# Antibody Fv mutations against lactoylglutathione lyase

The target was lactoylglutathione lyase (glyoxalase I).

Target sequence: MINQIGQIMLYVNNQDKAMQFWTETVGFQIIAEENNGQGFRWIEIAPAKEAGTSIVLHDKALIAKMQPELNLGTPSLMFFSNNLDQLYKDLSEKNVTVGQVVELPTGRAFNFADNENNYFAVMERK

Starting Fv, with the heavy (HC) and light (LC) chains each numbered sequentially: VH: QVQLQESGPGLVKPSQTLSLTCSFSGFSMTSFGFWLGWIRQPSGKGLEWLAHIFLGEFINYNPSLKSRLTISKDTSKNQVSLKITSVTAADTAVYFCAHRVFPGRYREYWGQGTLVTVSS VL: DIQMTQSTSSLSASVGDRVTITCRASQSISNNLNWYQQKPGKAVKLLIYYASRLQSGVPSRFSGSGSGTDYTLTISSLQQEDFATYFCQQSVNGVYTFGQGTKLEIK

Predicted starting complex, target first:
Amino acid sequence: MINQIGQIMLYVNNQDKAMQFWTETVGFQIIAEENNGQGFRWIEIAPAKEAGTSIVLHDKALIAKMQPELNLGTPSLMFFSNNLDQLYKDLSEKNVTVGQVVELPTGRAFNFADNENNYFAVMERK
Amino acid sequence: QVQLQESGPGLVKPSQTLSLTCSFSGFSMTSFGFWLGWIRQPSGKGLEWLAHIFLGEFINYNPSLKSRLTISKDTSKNQVSLKITSVTAADTAVYFCAHRVFPGRYREYWGQGTLVTVSS
Amino acid sequence: DIQMTQSTSSLSASVGDRVTITCRASQSISNNLNWYQQKPGKAVKLLIYYASRLQSGVPSRFSGSGSGTDYTLTISSLQQEDFATYFCQQSVNGVYTFGQGTKLEIK
């Protein structure tokens, strides 16, 4: 039976800039990285090395050429943070586009944009 | 289950072409992330990568041997072959094929190897 | 081309010992380094990928570390079955180079 989500594919226009955003700006770690010297590059990131789920950054143009029927859209993701106010401050100070912190029945949350203007949500979960 | 088996001629004369075949089961050549490569090991020596094919289209060769190597595929038979031209005694080795399993990235399977001797 | 050097070709140790095997690249390889185990009559086995990631099914006594040009495989408490030759391998730009191997022998 399926017992976890293993990897989530994120198709990006610029893998280097996306990797820099998620690692240096957001604080994710590189789990693995490989390239074939001919344009294919695998970049796997996660919030921690022990995380059970990772994000894989793929070059959108290359995948579109190789698999033209694949949906390359950015998935809607909800991240959890154990210190939402500090994360909001950190992203704001690094000039990340952030929405307002809102109060939801399930907790406080805000949205932010990546370096390619795709939006993600983060909810406080202590 | 992933299985790989190398087959080759056993004995090849100098200056001839060495042909090797990797037959595999338990994965598809059309799978995203398909990688299959050839590595050799002369007796008592280290490992030397020769070539690999990735995604059925990307081929990389060892630069020091590139002019002598050809990798090819037969999708209908689940086989990847390697040819080495103009062989010499230096090409005597055990030849392995290896596959990376996708998903579960960085799972890697190697065959048991096949000995090829280049001798007059 | 990137050269991989394992300065120790043979290493003797006893069961229970902590064993360290080193590998040096001729230029930075940005953690694109694998460690392999080879035993006579057995298929070659991947132990560590991306310098420090433990392959599924490999005992936790194996670990990898390092960065840039200098990398290390460590076995924290040597077991009888760890008797083998260990190779490092770099994969920068899809060109693979192995170190010459380090044979681990029981004292």
């Amino acid at each position: 039976m399926i017992n976890q989500i293993g990897q989530i594919m994120l198709y990006v226009n610029n893998q280097d800039k996306a990797m820099q955003f998620w690692t240096e700006t957001v604080g994710f770690q590189i789990i693995a990285e490989e390239n074939n010297g001919q344009g294919f590059r695998w970049i796997e990131i996660a919030p921690a090395k022990e995380a059970g789920t990772s994000i894989v950054l793929h070059d959108k143009a290359l995948i579109a050429k190789m698999q033209p029927e694949l949906n390359l859209g950015t998935p809607s993701l909800m991240f959890f943070s154990n210190n939402l106010d500090q994360l909001y401050k950190d992203l704001s100070e690094k000039n990340v586009t952030v929405g307002q912190v809102v109060e939801l029945p399930t907790g406080r949350a805000f949205n932010f944009a990546d370096n390619e203007n795709n939006y993600f949500a983060v909810m406080e979960r202590k | 289950q992933v299985q790989l088996q190398e087959s080759g001629p056993g004995l090849v004369k100098p200056s001839q072409t060495l042909s090797l075949t990797c037959s595999f089961s338990g994965f598809s050549m059309t799978s995203f992330g398909f990688w299959l490569g050839w590595i050799r090991q002369p007796s008592g020596k280290g490992l030397e990568w020769l070539a690999h094919i990735f995604l059925g289209e990307f081929i990389n060769y060892n630069p020091s041997l590139k002019s002598r190597l050809t990798i090819s595929k037969d999708t209908s038979k689940n086989q990847v072959s390697l040819k080495i031209t103009s062989v010499t005694a230096a090409d005597t080795a055990v030849y392995f094929c290896a596959h990376r399993v996708f998903p579960g990235r960085y799972r890697e399977y190697w065959g048991q190897g096949t000995l090829v001797t280049v001798s007059s | 081309d990137i050269q991989m050097t394992q300065s120790t070709s043979s290493l003797s140790a006893s069961v229970g010992d902590r064993v360290t095997i080193t590998c040096r690249a001729s230029q930075s390889i940005s953690n694109n380094l694998n460690w392999y185990q080879q035993k006579p009559g057995k298929a070659v086995k991947l132990l560590i990928y991306y310098a420090s990631r433990l392959q599924s099914g490999v005992p936790s006594r194996f670990s990898g570390s390092g960065s840039g040009t200098d990398y290390t495989l460590t076995i924290s408490s040597l077991q009888q079955e760890d008797f083998a030759t260990y190779f490092c391998q770099q994969s920068v730009n899809g060109v693979y180079t192995f170190g010459q191997g380090t044979k681990l022998e029981i004292k």

Every structure and outcome here reflects a computed view of the interface, and none was measured in a lab.

## Trial 1: LC G94->L

LC G94, in CDR-L3, made a backbone-to-backbone hydrogen bond with target N35. The G94->L variant's predicted engagement with the target faded sharply, and the starting design remained the parent. The variant could not be placed reliably, so its contacts were unknown. Such a close backbone approach may have left no room for a leucine side chain.

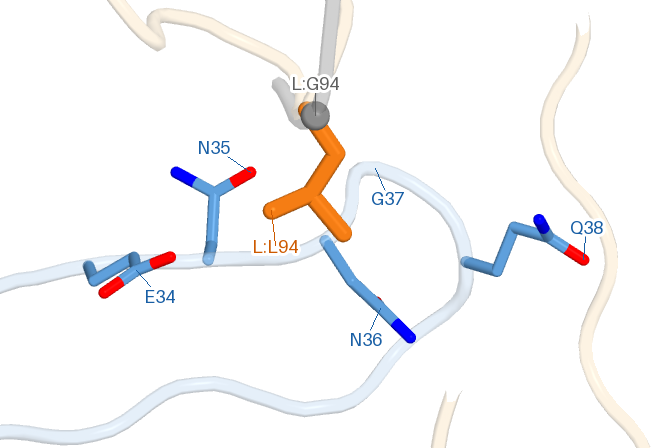
LC G94->L laid onto the parent's pose near target E34 to Q38, with the old residue gray, the new one orange and the target's residues blue. Here and below, any dashes link polar atoms that lie close in one sampled model; the text follows the consensus of the predictions, so the two can differ.

## Trial 2: HC R105->Y + LC Y50->R

HC R105 rested against target W42, while LC Y50 covered the target strand from I30 to E33. For this variant, the interface was predicted to bind far worse, and both mutations were dropped. No dependable binding geometry emerged. Arginine may have been a poor substitute for a ring on that largely nonpolar stretch, but the two effects could not be separated.

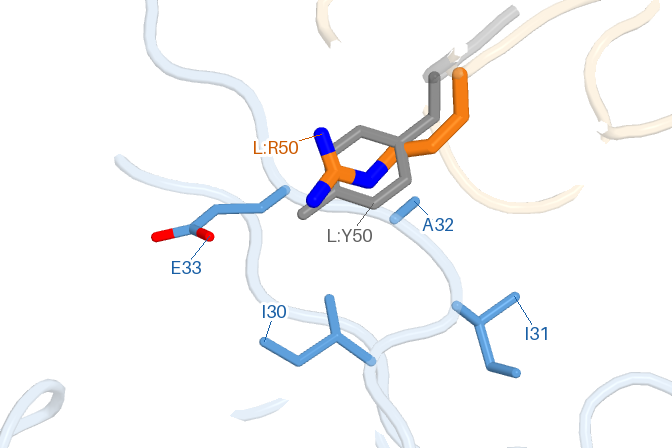
LC Y50->R beside target I30, I31, A32 and E33.

## Trial 3: HC Y106->K

HC Y106, in CDR-H3, lay against target A32. With Y106->K on the binder, predicted binding was about flat versus the parent, which was kept. The lysine formed a salt bridge with target E44. That gain may only have offset the lost packing and the cost of drawing a charge out of water.

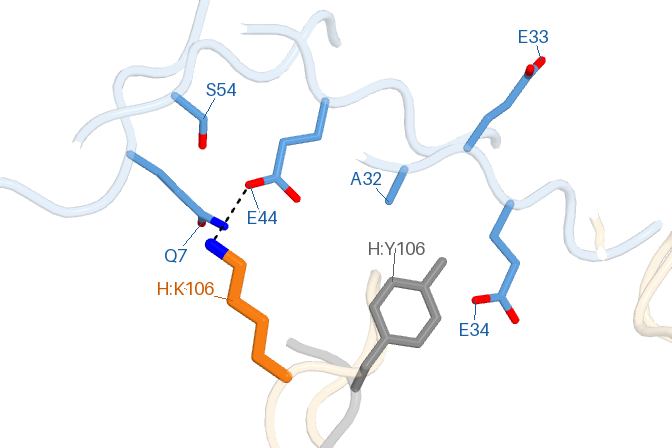
HC Y106->K with target residues including A32, E34 and E44.

## Trial 4: HC L55->F + HC N60->Y

In CDR-H2, HC L55 touched target F40 and M66, and HC N60 hydrogen-bonded to target Q38 and the backbone of N36. The variant's modelled engagement fell steeply, so the parent stayed. Its position on the target was uncertain. Either ring could have crowded the interface, and tyrosine was unlikely to reproduce the short amide's hydrogen bonds.

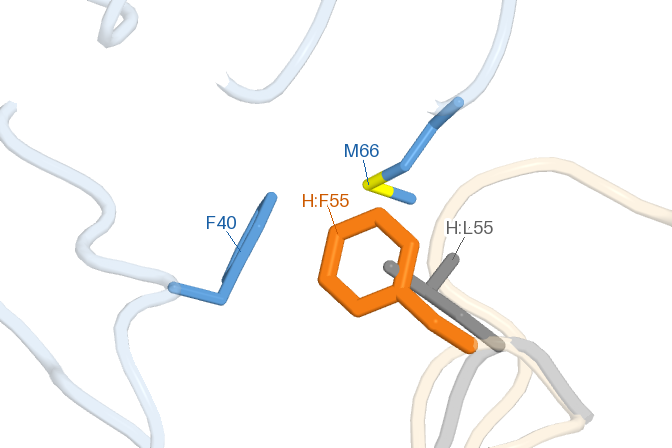
HC L55->F superposed on the parent's pose, with target F40 and M66.

## Trial 5: HC F54->M

HC F54, also in CDR-H2, leaned on target F40. For the F54->M variant, the interface was predicted to bind better, and it became the parent. Methionine kept the F40 contact and added one with target N36. Its flexible, nonpolar chain probably followed this target loop more closely than a rigid ring could.

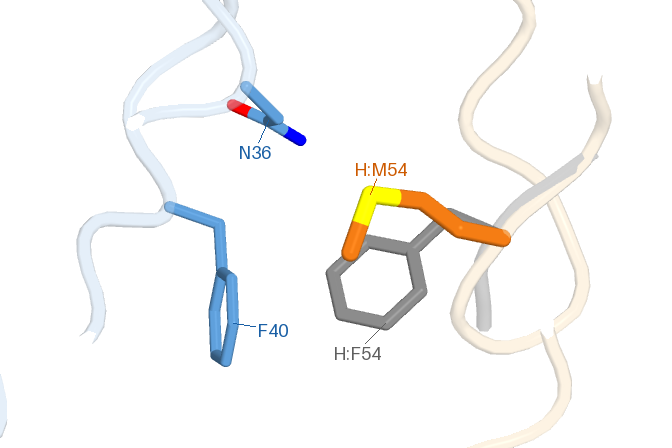
HC F54->M next to target N36 and F40.

## Trial 6: LC Y96->I

LC Y96, in CDR-L3, hydrogen-bonded to target E34. Y96->I on the binder sent computed binding far below the parent's, and it was discarded. The complex was too uncertain to read contacts from. Isoleucine lacks both the hydroxyl and the ring, so the cost may have come from the missing bond or from poorer support of the neighboring binder loops.

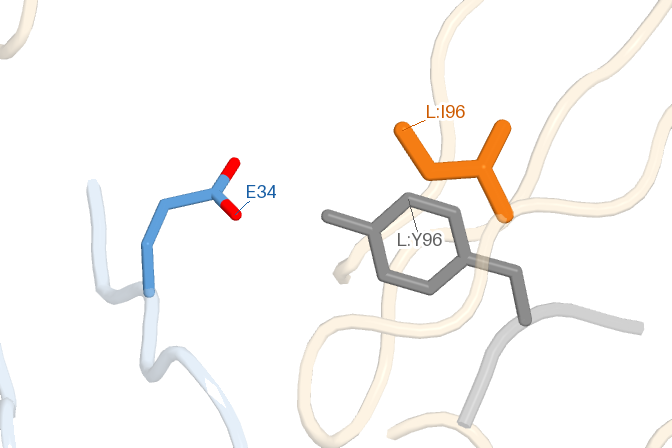
LC Y96->I with target E34.

## Trial 7: HC M54->Y

HC M54 sat against target N36 and F40. The M54->Y variant's predicted engagement weakened greatly, and methionine was retained. No trustworthy placement was found. Since phenylalanine had been tolerated here, the ring alone was an unlikely cause, and the added hydroxyl may have clashed or been buried without a partner.

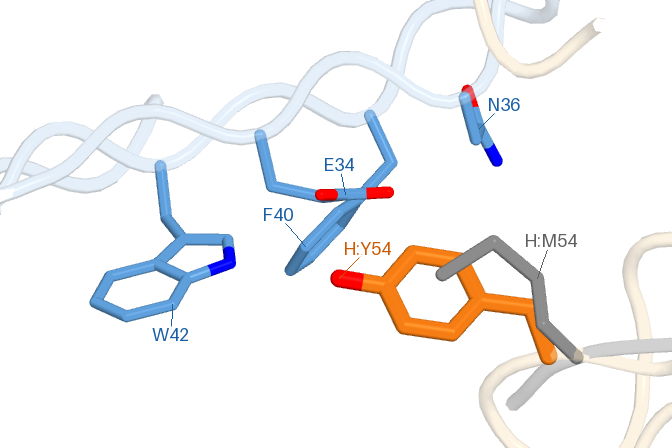
HC M54->Y among target E34, N36, F40 and W42.

## Trial 8: HC Y106->G

In the current parent, HC Y106 only grazed target W42. For the Y106->G variant, the interface was expected to bind better, and the mutation was carried forward. Glycine made no lasting contact with the target, so contacts did not explain the gain. With tyrosine and lysine performing alike, removing the side chain may have let CDR-H3 settle more comfortably.

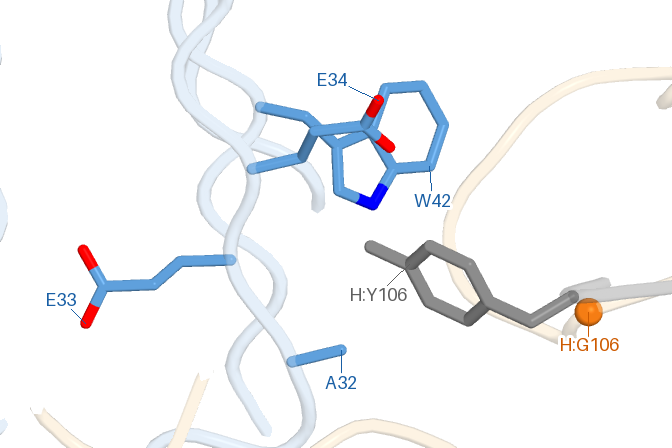
HC Y106->G near target A32, E33, E34 and W42.

## Trial 9: LC Y50->R + LC Y96->V

LC Y50 lay across target I30 to E33, and LC Y96 held its hydrogen bond to target E34. With this pair on the binder, predicted binding was down, and the parent stood.

Arginine merely brushed target I31 and A32, and valine had no stable contact. Elsewhere, HC F32 traded target H58 and I63 for W42, HC L55 lost target M66, and the HC G104 backbone gained a hydrogen bond to target E34. These changes suggested that the Fv had shifted as its light chain contacts loosened, though neither mutation could be blamed alone.

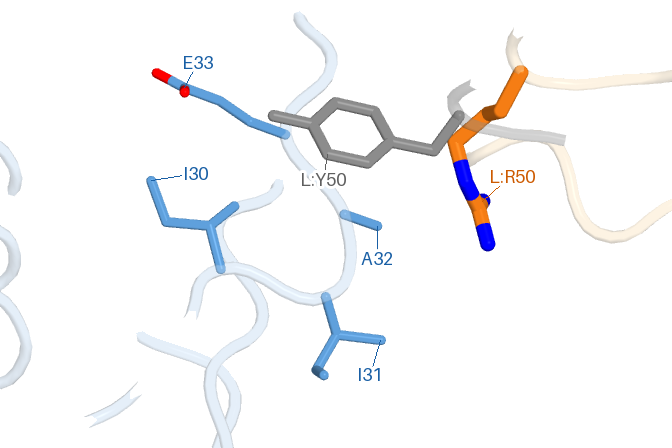
LC Y50->R along target I30 to E33.

## Trial 10: HC F32->L

HC F32, in CDR-H1, contacted target F40, H58, I63 and Q67. The F32->L variant's modelled engagement remained roughly steady, and the parent was unchanged. Leucine kept only the F40 contact. The ring's wider reach therefore seemed to contribute little, and nonpolar contact with target F40 may have been enough.

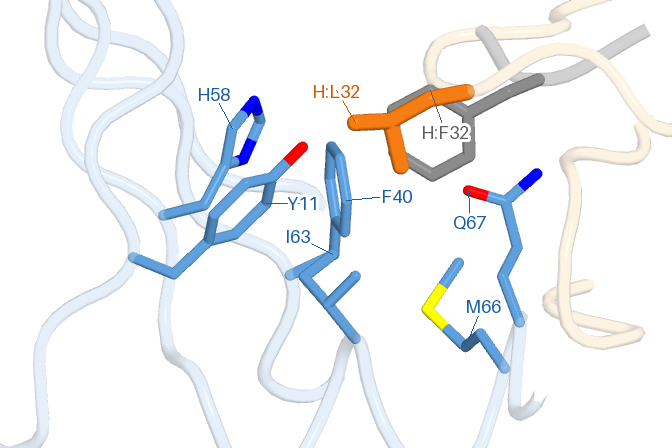
HC F32->L with target residues including F40, H58, I63 and Q67.

## Trial 11: LC G94->E

LC G94 still paired its backbone with that of target N35. For the G94->E variant, the interface was predicted to bind much worse, so glycine stayed. Again no reliable complex was obtained. A charged and a nonpolar replacement had now fared alike, pointing to a lack of space or a backbone shape that favored glycine.

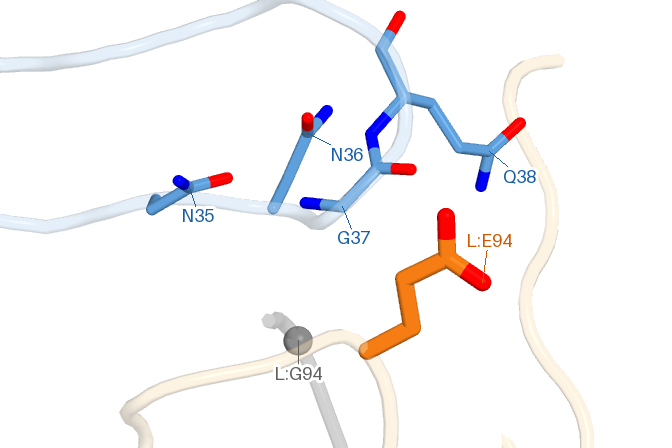
LC G94->E overlaid on the parent's pose, beside target N35 to Q38.

## Trial 12: HC F102->V + HC P103->G

HC F102 and P103, in CDR-H3, both pressed against target W42. With F102->V + P103->G on the binder, computed binding was up, and this became the parent.

Valine touched target E34, F40 and W42, and the glycine backbone hydrogen-bonded to E34, while LC Y96 lost its own bond to that residue. Replacing proline frees a backbone NH that can meet a carboxylate, and the smaller valine may have let the loop move closer. The gain could only be credited to the pair.

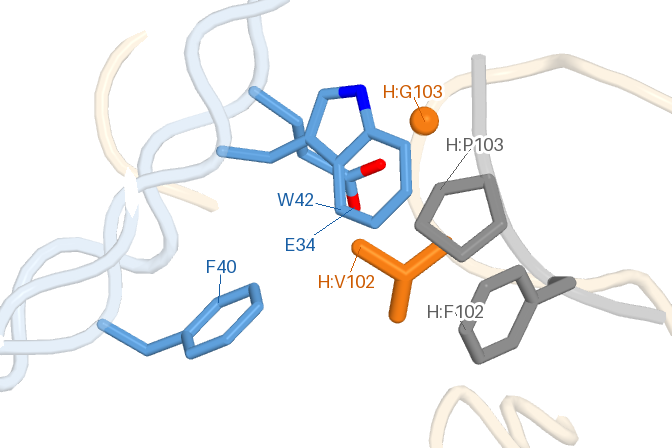
HC F102->V + HC P103->G with target E34, F40 and W42, the old binder laid onto the new pose.

## Trial 13: HC M54->F + HC V102->G

HC M54 now touched target E34, N36 and F40, and HC V102 touched target E34, F40 and W42. The variant's expected engagement dropped heavily, and it was set aside. It could not be positioned with confidence. Phenylalanine had already ranked below methionine at HC 54, and deleting the valine side chain may have compounded that by leaving a gap over the same patch.

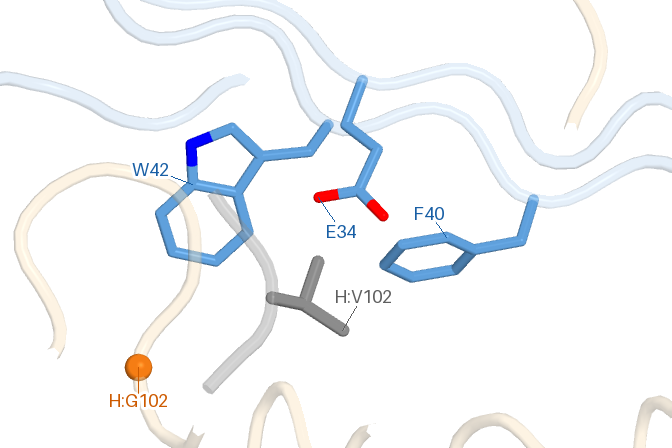
HC V102->G placed onto the parent's pose, with target E34, F40 and W42.

## Trial 14: HC V102->R + LC Y50->N

HC V102 nestled among target E34, F40 and W42, while LC Y50 covered target I30 to E33 and hydrogen-bonded to E33. For this variant, the interface was modelled as binding far worse, and neither mutation was kept.

Arginine formed a salt bridge with target E34 and touched W42, but the HC G103 backbone bond to E34 disappeared. Asparagine scarcely reached target I31. The new charge pair apparently could not make up for the combined loss of packing and hydrogen bonds.

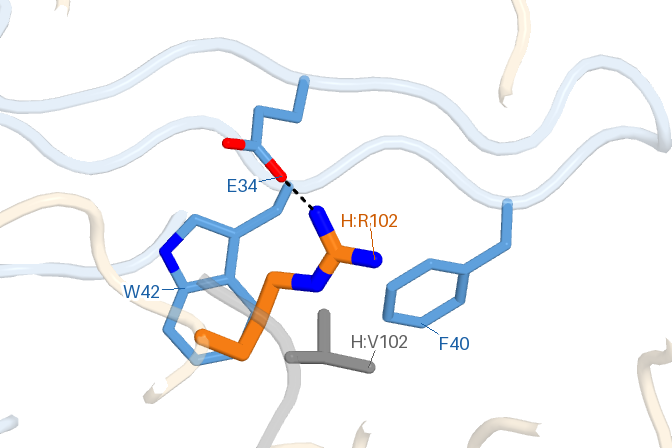
HC V102->R beside target E34, F40 and W42.

## Trial 15: LC Y50->F + LC R53->N

In CDR-L2, LC Y50 spanned target I30 to E33 and hydrogen-bonded to E33, while LC R53 lay on target I31 and bonded to its backbone. Y50->F + R53->N on the binder raised predicted binding above the parent's, and both were adopted.

Phenylalanine preserved the strand packing without the E33 bond, and asparagine kept the bond to the I31 backbone. Nearby, LC S52 gained hydrogen bonds to target K49, one involving backbone. The ring seemed to matter more than its hydroxyl, and removing arginine's positive charge may have eased the lysine's approach, though neither mutation was tested alone.

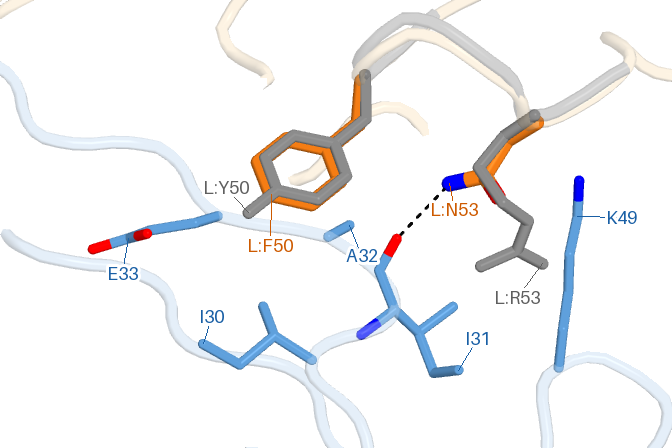
LC Y50->F + LC R53->N with target I30 to E33 and K49.

## HC F54->M + F102->V + P103->G + Y106->G with LC Y50->F + R53->N

The design from trial 15 was the best overall, with predicted binding far better than that of the starting Fv. Its interface was modelled with confidence, and HC R105 now formed a salt bridge with target E44.

Final sequence: VH: QVQLQESGPGLVKPSQTLSLTCSFSGFSMTSFGFWLGWIRQPSGKGLEWLAHIMLGEFINYNPSLKSRLTISKDTSKNQVSLKITSVTAADTAVYFCAHRVVGGRGREYWGQGTLVTVSS VL: DIQMTQSTSSLSASVGDRVTITCRASQSISNNLNWYQQKPGKAVKLLIYFASNLQSGVPSRFSGSGSGTDYTLTISSLQQEDFATYFCQQSVNGVYTFGQGTKLEIK

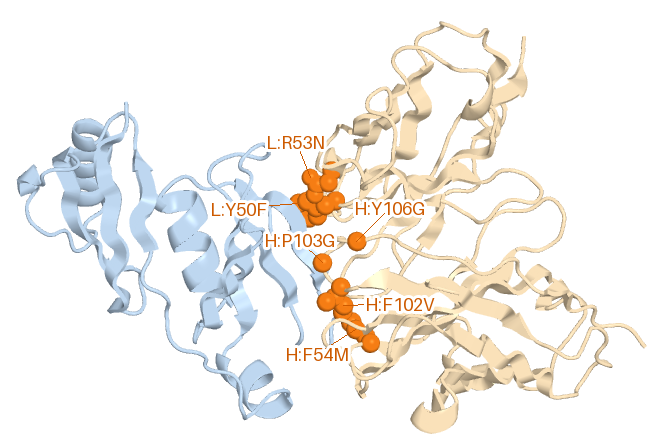
The whole final complex, with the target pale blue, the binder pale orange and side chains that differ from the start as orange spheres.

## What the predictions favored

Around target F40, the predictions favored nonpolar side chains: flexible methionine at HC 54, leucine at HC 55, and phenylalanine or leucine at HC 32. In CDR-H3 they favored small residues, with valine and glycine together at HC 102 and 103, and glycine at HC 106. Target E34 was met by the HC G103 backbone and a salt bridge from HC R100, which was never varied.

The target strand from I30 to E33 was best served by an aromatic ring at LC 50, with asparagine at LC 53 bonding to its backbone. The target loop from N35 to Q38 was held by hydrogen bonds from LC G94, HC N60 and the HC I59 backbone.

The predictions argued against replacing glycine at LC 94, against tyrosine at HC 54 and against aliphatic residues at LC 96. On evidence from paired mutations only, they also disfavored arginine or asparagine at LC 50, glycine or arginine at HC 102, and aromatic rings at HC 55, 60 and 105.